The starting design is a nanobody of 120 residues directed at the protein component of ribonuclease P from an unclassified Candidatus Hydrogenedentes bacterium. The target sequence may represent just one domain of that protein.

Target: MTGAASQRYFFPRTARITNKPLFQRVFSQGEKLWGRVFVCYVLVDAACERRLGLVVSRKVGGAVARNRVKRHIREFFRRNQHCMTPGLQLVVVARAPSATLSGTDCADELERLLGKHLRRDA

Starting nanobody: QVQLQESGGGLVQAGGSLRLSCAASGSTSSIDFMGWYRQAPGKQRELLASISNGGSTNYADSVKDRFTISRDNAKNTVYLQINSLKPEDTAVYYCNSFINYGIRGYDEYWGQGTQVTVSS

Predicted starting complex, target first:
Amino acid sequence: MTGAASQRYFFPRTARITNKPLFQRVFSQGEKLWGRVFVCYVLVDAACERRLGLVVSRKVGGAVARNRVKRHIREFFRRNQHCMTPGLQLVVVARAPSATLSGTDCADELERLLGKHLRRDA
Amino acid sequence: QVQLQESGGGLVQAGGSLRLSCAASGSTSSIDFMGWYRQAPGKQRELLASISNGGSTNYADSVKDRFTISRDNAKNTVYLQINSLKPEDTAVYYCNSFINYGIRGYDEYWGQGTQVTVSS
Repeated sequence: MTGAASQRYFFPRTARITNKPLFQRVFSQGEKLWGRVFVCYVLVDAACERRLGLVVSRKVGGAVARNRVKRHIREFFRRNQHCMTPGLQLVVVARAPSATLSGTDCADELERLLGKHLRRDA
Repeated sequence: QVQLQESGGGLVQAGGSLRLSCAASGSTSSIDFMGWYRQAPGKQRELLASISNGGSTNYADSVKDRFTISRDNAKNTVYLQINSLKPEDTAVYYCNSFINYGIRGYDEYWGQGTQVTVSS
């Protein structure tokens, strides 16, 4: 694994927005992106690692549905973080219709919303 | 709590224009976005345009050349100018508002809709 390792996707705890002040800063100062199934708030802080925050409420459904939506968003972030603007602080708010998306549909919606914040140059 | 009242729909010939209005009342200071959707019979509701409380706009690709969203902050009213109308634009047009409560979640409020019918 280590000696011939391919690229690995990492999502450490430091890549998560876990404190209220940072959530509030992103909500108040960030660019606001309104999509059909997600609303995204985006703030760039070049001094920081990229981070993901999630707001997945009971509007999405029960615990199973909420955990599934969270998993899809985290997988998207983990797999695409190298293509995102350096220092991106991303909060994703899941709207009720997100409950029925596949992982692929979730990724497509997030890629569309992020637009210029996600570059596929290589 | 927010109430939304749409107006400005009606019957119009192809190539014509309409201006839809959405007046917001109630606890409007918390609204992050207002937007316009439409729904034709048998189809899913489609997001057309949105405007943030800071004035930033976004449009669906299908309408970006013909539709313009704007707001009048003094009247708490959002407008959708819809030009060069085609029969396929026939739908019920809905106003929506999005209120962000931060980590606790969000609320959405919908208007009753206004019918737009485009005759050929």

Residues are numbered sequentially along each chain, without an antibody numbering scheme. All structures and binding outcomes here come from computation, and none has been measured.

The nanobody sits against the target's strands and the helices and loops beside them. In CDR1, Asp32 forms a salt bridge with target Lys32 and a hydrogen bond with target Tyr41, while Phe33 lies against target Lys32, Trp34 and Val39. Nanobody Tyr37, Ser50 and Asn96 also touch target Trp34. CDR3 reaches target Lys20 and Phe23 through Ile103, and target Lys59, Arg95 and Ala96 through Tyr106. Its Asp107 and Glu108 pair with target Lys59 and Arg95, respectively.

Every replacement below is in the nanobody. Each mutant is made from, and compared with, the best design so far, called the incumbent.

Problem: How does Ser52Trp, in CDR2, compare with the starting design?

Solution: It is strongly disfavored by the calculation. Serine only grazes target Lys32, and tryptophan packs against it, but the lysine loses both its salt bridge with nanobody Asp32 and its hydrogen bond with nanobody Asn53. The bulky ring seems to cost more in polar contacts than it adds in packing.

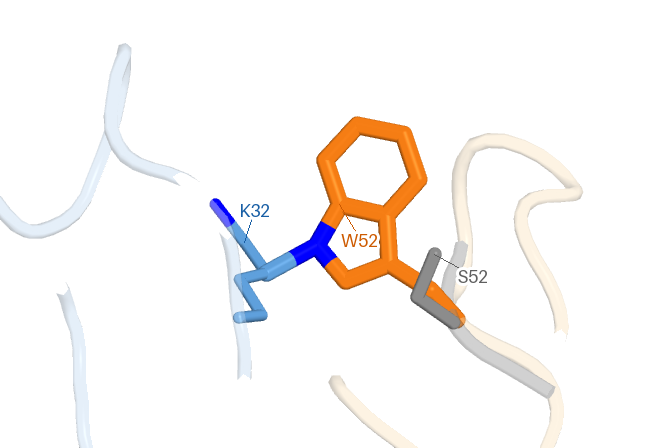
Ser52Trp beside target Lys32, with the old side chain in gray, the new one in orange and target residues in blue. In every panel, a dashed line is a polar contact in that particular model; only those that persist from model to model count as bonds in the text.

Problem: What happens with Phe33Leu + Ile103Leu, in CDR1 and CDR3?

Solution: Predicted affinity rises, and this mutant becomes the incumbent. Leu33 keeps target Lys32 and Trp34 but lets go of Val39, while Leu103 keeps target Phe23 but lets go of Lys20. Nanobody Asp32 now also packs against target Lys32, and framework Leu47 moves from target Gly35 to Trp34. The leucines may let their neighbors settle better, though neither can be credited alone.

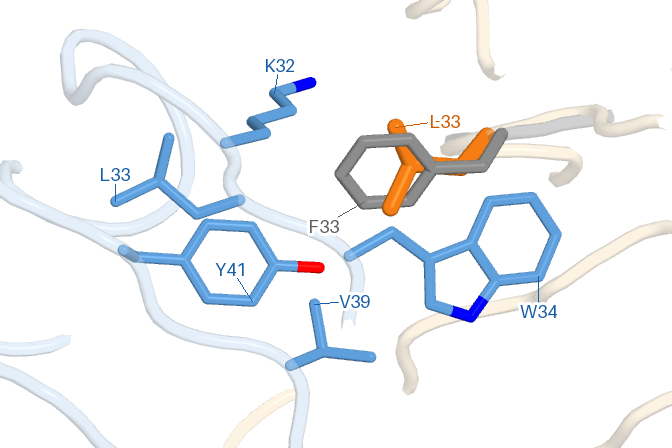
Phe33Leu with target Lys32, Trp34, Val39 and Tyr41.

Problem: How does Asp32Leu + Met34Val, both in CDR1, fare?

Solution: It comes out far behind in the prediction, with no reliable binding pose. Leucine cannot make the aspartate's salt bridge to target Lys32 or its hydrogen bond to target Tyr41. Met34 only brushes target Trp34, so the lost aspartate is the likelier cause, although valine could also disturb the nanobody itself.

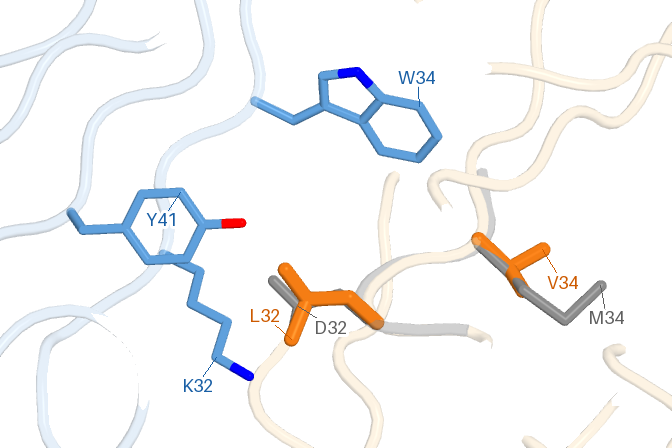
Asp32Leu + Met34Val laid onto the incumbent's pose, near target Lys32, Trp34 and Tyr41.

Problem: What is the effect of Leu33Tyr + Leu103Met?

Solution: The modelled interaction gets weaker. Tyr33 touches the same target residues as leucine, Lys32 and Trp34. Met103 adds target Lys20 to its contact with Phe23, and nanobody Tyr106 picks up target Val93. These contacts do not explain the decline, and they show that touching more residues need not mean a better fit.

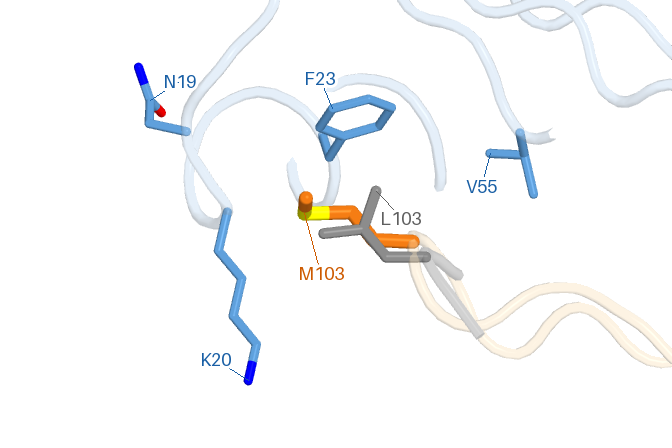
Leu103Met with target Asn19, Lys20, Phe23 and Val55.

Problem: What does the calculation make of Asp32Asn + Asn100Leu, in CDR1 and CDR3?

Solution: Predicted affinity falls sharply, and the model finds no convincing pose. Asparagine at 32 keeps the aspartate's shape but lacks the charge that pairs with target Lys32. The original Asn100 rests on target Phe27 and hydrogen-bonds to target Tyr41, a bond that a leucine side chain cannot make. Two polar links change together, so their effects cannot be separated.

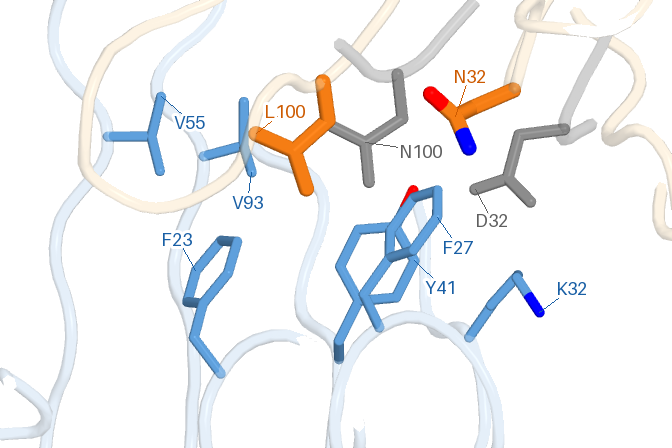
Asp32Asn + Asn100Leu with target Phe27, Lys32 and Tyr41.

Problem: Where does Leu33Phe + Ser50Leu, in CDR1 and CDR2, stand?

Solution: It is computed to be very unfavorable. The restored Phe33 regains target Val39, and nanobody Phe98 gains target Arg95. Leu50 lies against target Trp34 as serine did, but nanobody Asn96 loses its contact with that ring. Crowding around the tryptophan is a plausible cause, to which either larger side chain could contribute.

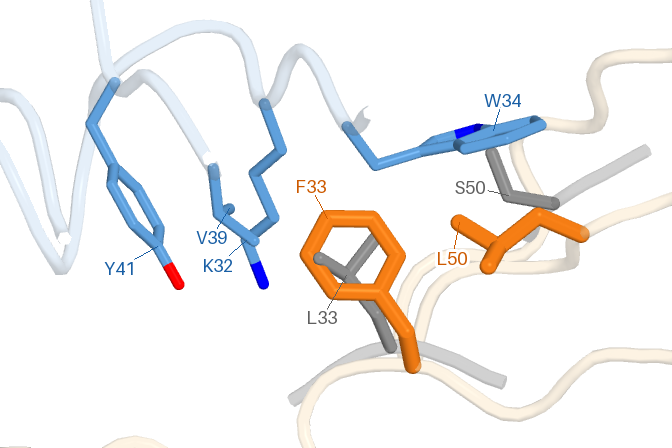
Leu33Phe + Ser50Leu with target Lys32, Trp34, Val39 and Tyr41.

Problem: What follows from Tyr106Phe, in CDR3?

Solution: The mutant comes out behind in the prediction. Phenylalanine still packs against target Lys59 and Arg95 and adds Val93 and Ala94, but the hydrogen bond to the backbone of target Ala96 disappears. Since only a hydroxyl is removed, that bond appears to be worth more than the extra nonpolar contact.

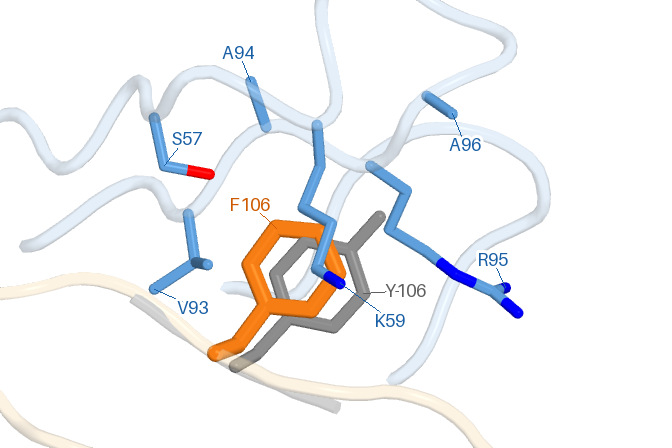
Tyr106Phe with target Lys59, Val93, Ala94, Arg95 and Ala96.

Problem: How does CDR2 respond to Ser52Tyr + Asn58Tyr?

Solution: The calculation disfavors the pair heavily and cannot place the nanobody with confidence. In the incumbent, Ser52 lies at the edge of target Lys32, and Asn58 hydrogen-bonds to that lysine's backbone. Two large rings may not fit along this strand, which would agree with the result for tryptophan at 52.

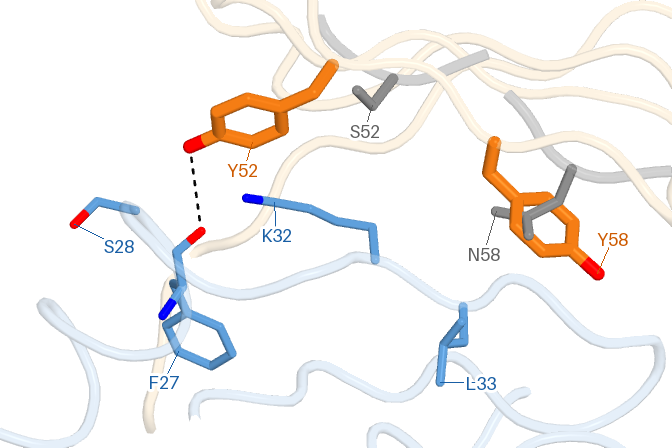
Ser52Tyr + Asn58Tyr with target Phe27, Ser28, Lys32 and Leu33.

Problem: What does Asn96Tyr, at the base of CDR3, do?

Solution: Predicted affinity falls. Both side chains lie against target Trp34, and the tyrosine finds no additional partner. Aromatic rings often pack well together, but that brings no benefit here, and the contacts leave the loss unexplained.

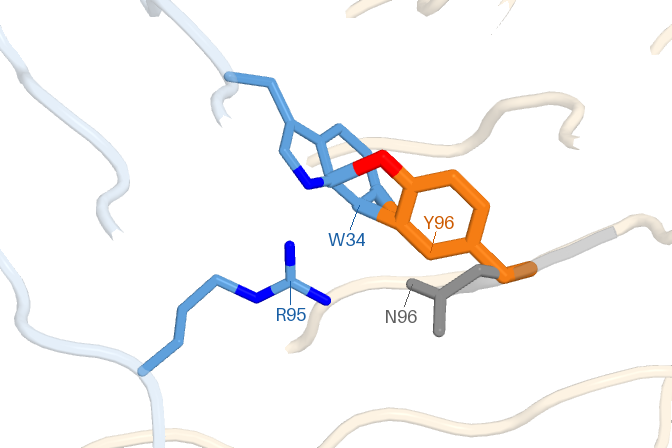
Asn96Tyr with target Trp34 and Arg95.

Problem: What is the outcome of Asp32Tyr?

Solution: The modelled interaction gets much weaker, and no trustworthy pose emerges. Tyrosine can form hydrogen bonds, but it is bulky and has no charge to offer target Lys32. As a lone replacement, it gives direct evidence that the incumbent's arrangement around target Lys32 and Tyr41 is sensitive to position 32.

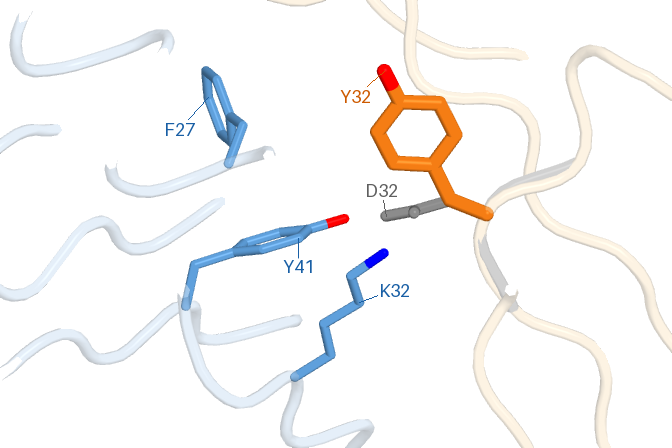
Asp32Tyr laid onto the incumbent's pose, near target Phe27, Lys32 and Tyr41.

Problem: How does Met34Tyr + Leu103Tyr compare with the incumbent?

Solution: It is computed to be unfavorable. Tyr34, like methionine, scarcely reaches target Trp34. Tyr103 keeps target Phe23 and both packs against and hydrogen-bonds to target Lys20. Nanobody Leu47 and Tyr106 also gain contacts, with target Gly35 and Val93. The cost is not evident from these contacts and could come from either ring.

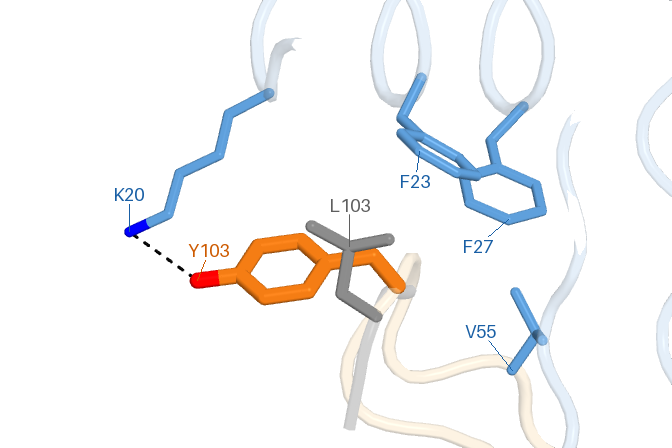
Leu103Tyr with target Lys20, Phe23, Phe27 and Val55.

Problem: What happens with Leu103Ser?

Solution: Predicted affinity drops steeply. Leucine packs against target Phe23, whereas serine only skims target Phe27 and Val55. A new contact between nanobody Tyr106 and target Val93 does not compensate. A small polar side chain probably leaves this hydrophobic patch poorly covered.

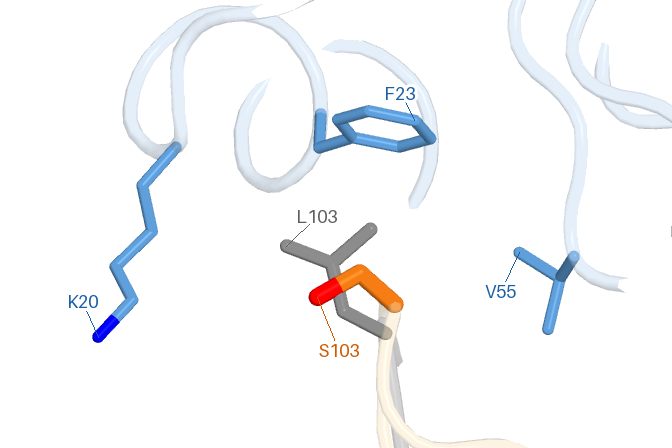
Leu103Ser with target Lys20, Phe23 and Val55.

Problem: How does Asp32Ser + Gly102Ser, in CDR1 and CDR3, fare?

Solution: This mutant lands far behind in the prediction and has no dependable pose. Serine at 32 cannot form the salt bridge with target Lys32. Gly102 lies just within reach of target Phe27 and Val55, where a side chain might crowd the surface or restrict the loop. The loss of Asp32 could be enough, so the glycine's role stays uncertain.

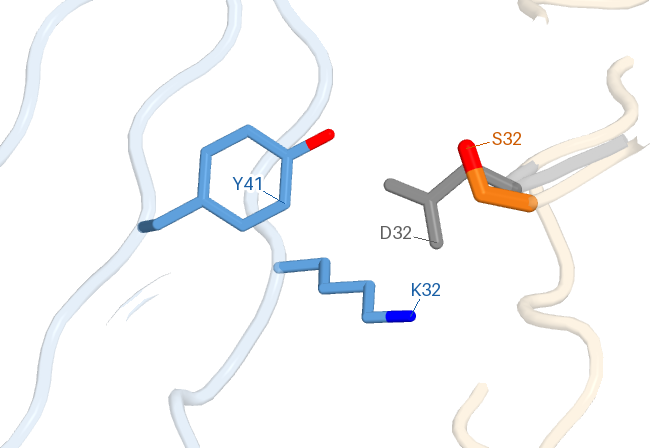
Asp32Ser laid onto the incumbent's pose, near target Lys32 and Tyr41.

Problem: What is the effect of Phe98Met + Asn100Leu, both in CDR3?

Solution: The pair is favored by the calculation and becomes the incumbent. The pose shifts. Met98 keeps target Val39 and exchanges Trp34 for Arg95. Leu100 gives up the asparagine's contact with target Phe27 and its hydrogen bond to Tyr41, packing instead against target Lys32, Trp34 and Tyr41. Nanobody Asp32 and Ser52 now lie against target Trp34, and Leu47 meets target Arg36.

Asp32 loses both its salt bridge and its hydrogen bond, so nonpolar packing appears to substitute for them in this pose. Asn100Leu was also part of a strongly disfavored mutant with Asp32Asn, which suggests that its value depends on the accompanying replacement.

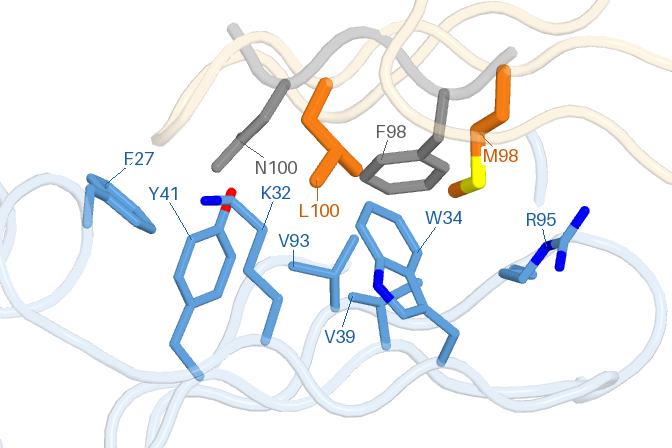
Phe98Met + Asn100Leu with target Lys32, Trp34, Val39, Tyr41 and Arg95.

Problem: What does Tyr101Leu, in CDR3, do?

Solution: The modelled interaction gets stronger, and the mutant takes over as incumbent. Neither side chain holds a lasting contact with the target, so the contacts offer no explanation. An indirect effect on the shape of the loop is possible.

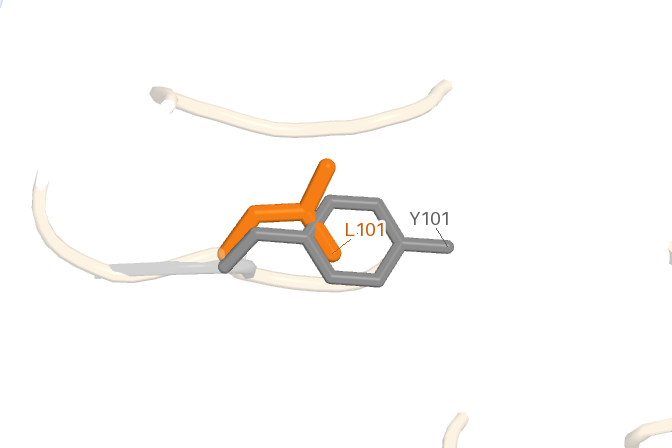
Tyr101Leu, with no target residue close enough to be drawn.

Problem: Where does Leu101Tyr + Tyr106Phe stand?

Solution: It is strongly disfavored by the calculation. Position 101 still has no steady partner. Phe106 keeps a backbone hydrogen bond with target Lys59 and packs against target Lys59, Val93 and Arg95, but loses the bond to the backbone of target Ala96. Nanobody Asp32 and Ser52 also leave target Trp34. Earlier single replacements favored Leu101 and Tyr106, so both changes probably contribute.

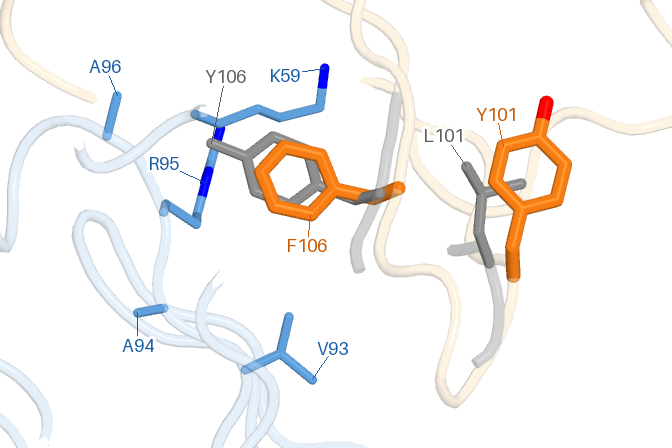
Leu101Tyr + Tyr106Phe with target Lys59, Val93, Arg95 and Ala96.

Problem: What follows from Leu100Lys + Gly102Asp, both in CDR3?

Solution: The pair is computed to be highly unfavorable, and the pose becomes uncertain. A positive charge replaces the leucine that packs against target Trp34 and Lys32, itself positive. A negative charge replaces the glycine beside nonpolar target Phe27 and Val55. Either could be costly to bury.

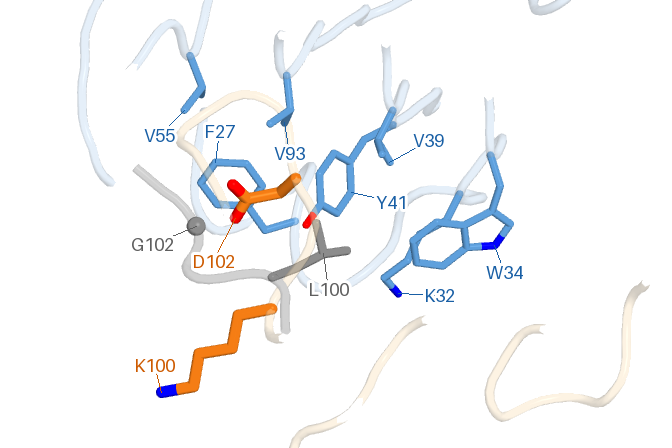
Leu100Lys + Gly102Asp laid onto the incumbent's pose, near target Phe27, Lys32, Trp34 and Val55.

The best design overall carries Phe33Leu + Phe98Met + Asn100Leu + Tyr101Leu + Ile103Leu. It comes out far ahead of the starting nanobody in the prediction, and its interface is modelled with confidence.

Final nanobody: QVQLQESGGGLVQAGGSLRLSCAASGSTSSIDLMGWYRQAPGKQRELLASISNGGSTNYADSVKDRFTISRDNAKNTVYLQINSLKPEDTAVYYCNSMILLGLRGYDEYWGQGTQVTVSS

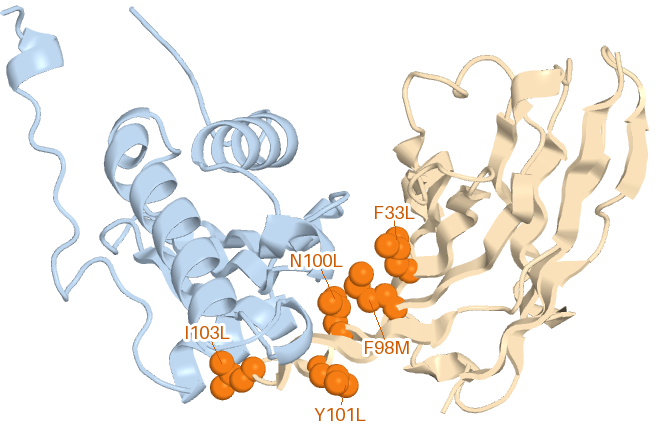
The whole final complex, with the target in pale blue, the nanobody in pale orange and the side chains that differ from the start as orange spheres.

Against this target, the predictions favor medium-sized nonpolar side chains over the exposed strands and the neighboring helix. Target Trp34 is the hub, surrounded by nanobody Asp32, Leu33, Ser52 and Leu100, while Met98 covers target Val39 and Arg95. Position 103 suits a hydrophobic residue such as leucine, which finally rests on target Lys20, Phe23 and Phe27. Leucine is also preferred to tyrosine at 101, away from the target.

At the target's basic patch, the predictions favor tyrosine at 106, with its ring against target Lys59 and Arg95 and its hydrogen bond to the Ala96 backbone. Beside it, Asp107 keeps a salt bridge to target Lys59, though this residue was never varied. Aspartate is the safest choice at 32, but its alternatives were tried only before the pose shifted and its salt bridge was lost.

The calculations argue against large rings at 52 and 96, a small polar residue at 103 and removal of the hydroxyl at 106. With less certainty, because the replacements came in pairs, they also discourage aromatic residues at 33, added bulk at 34, 50 and 58, a positive charge at 100 and replacing Gly102.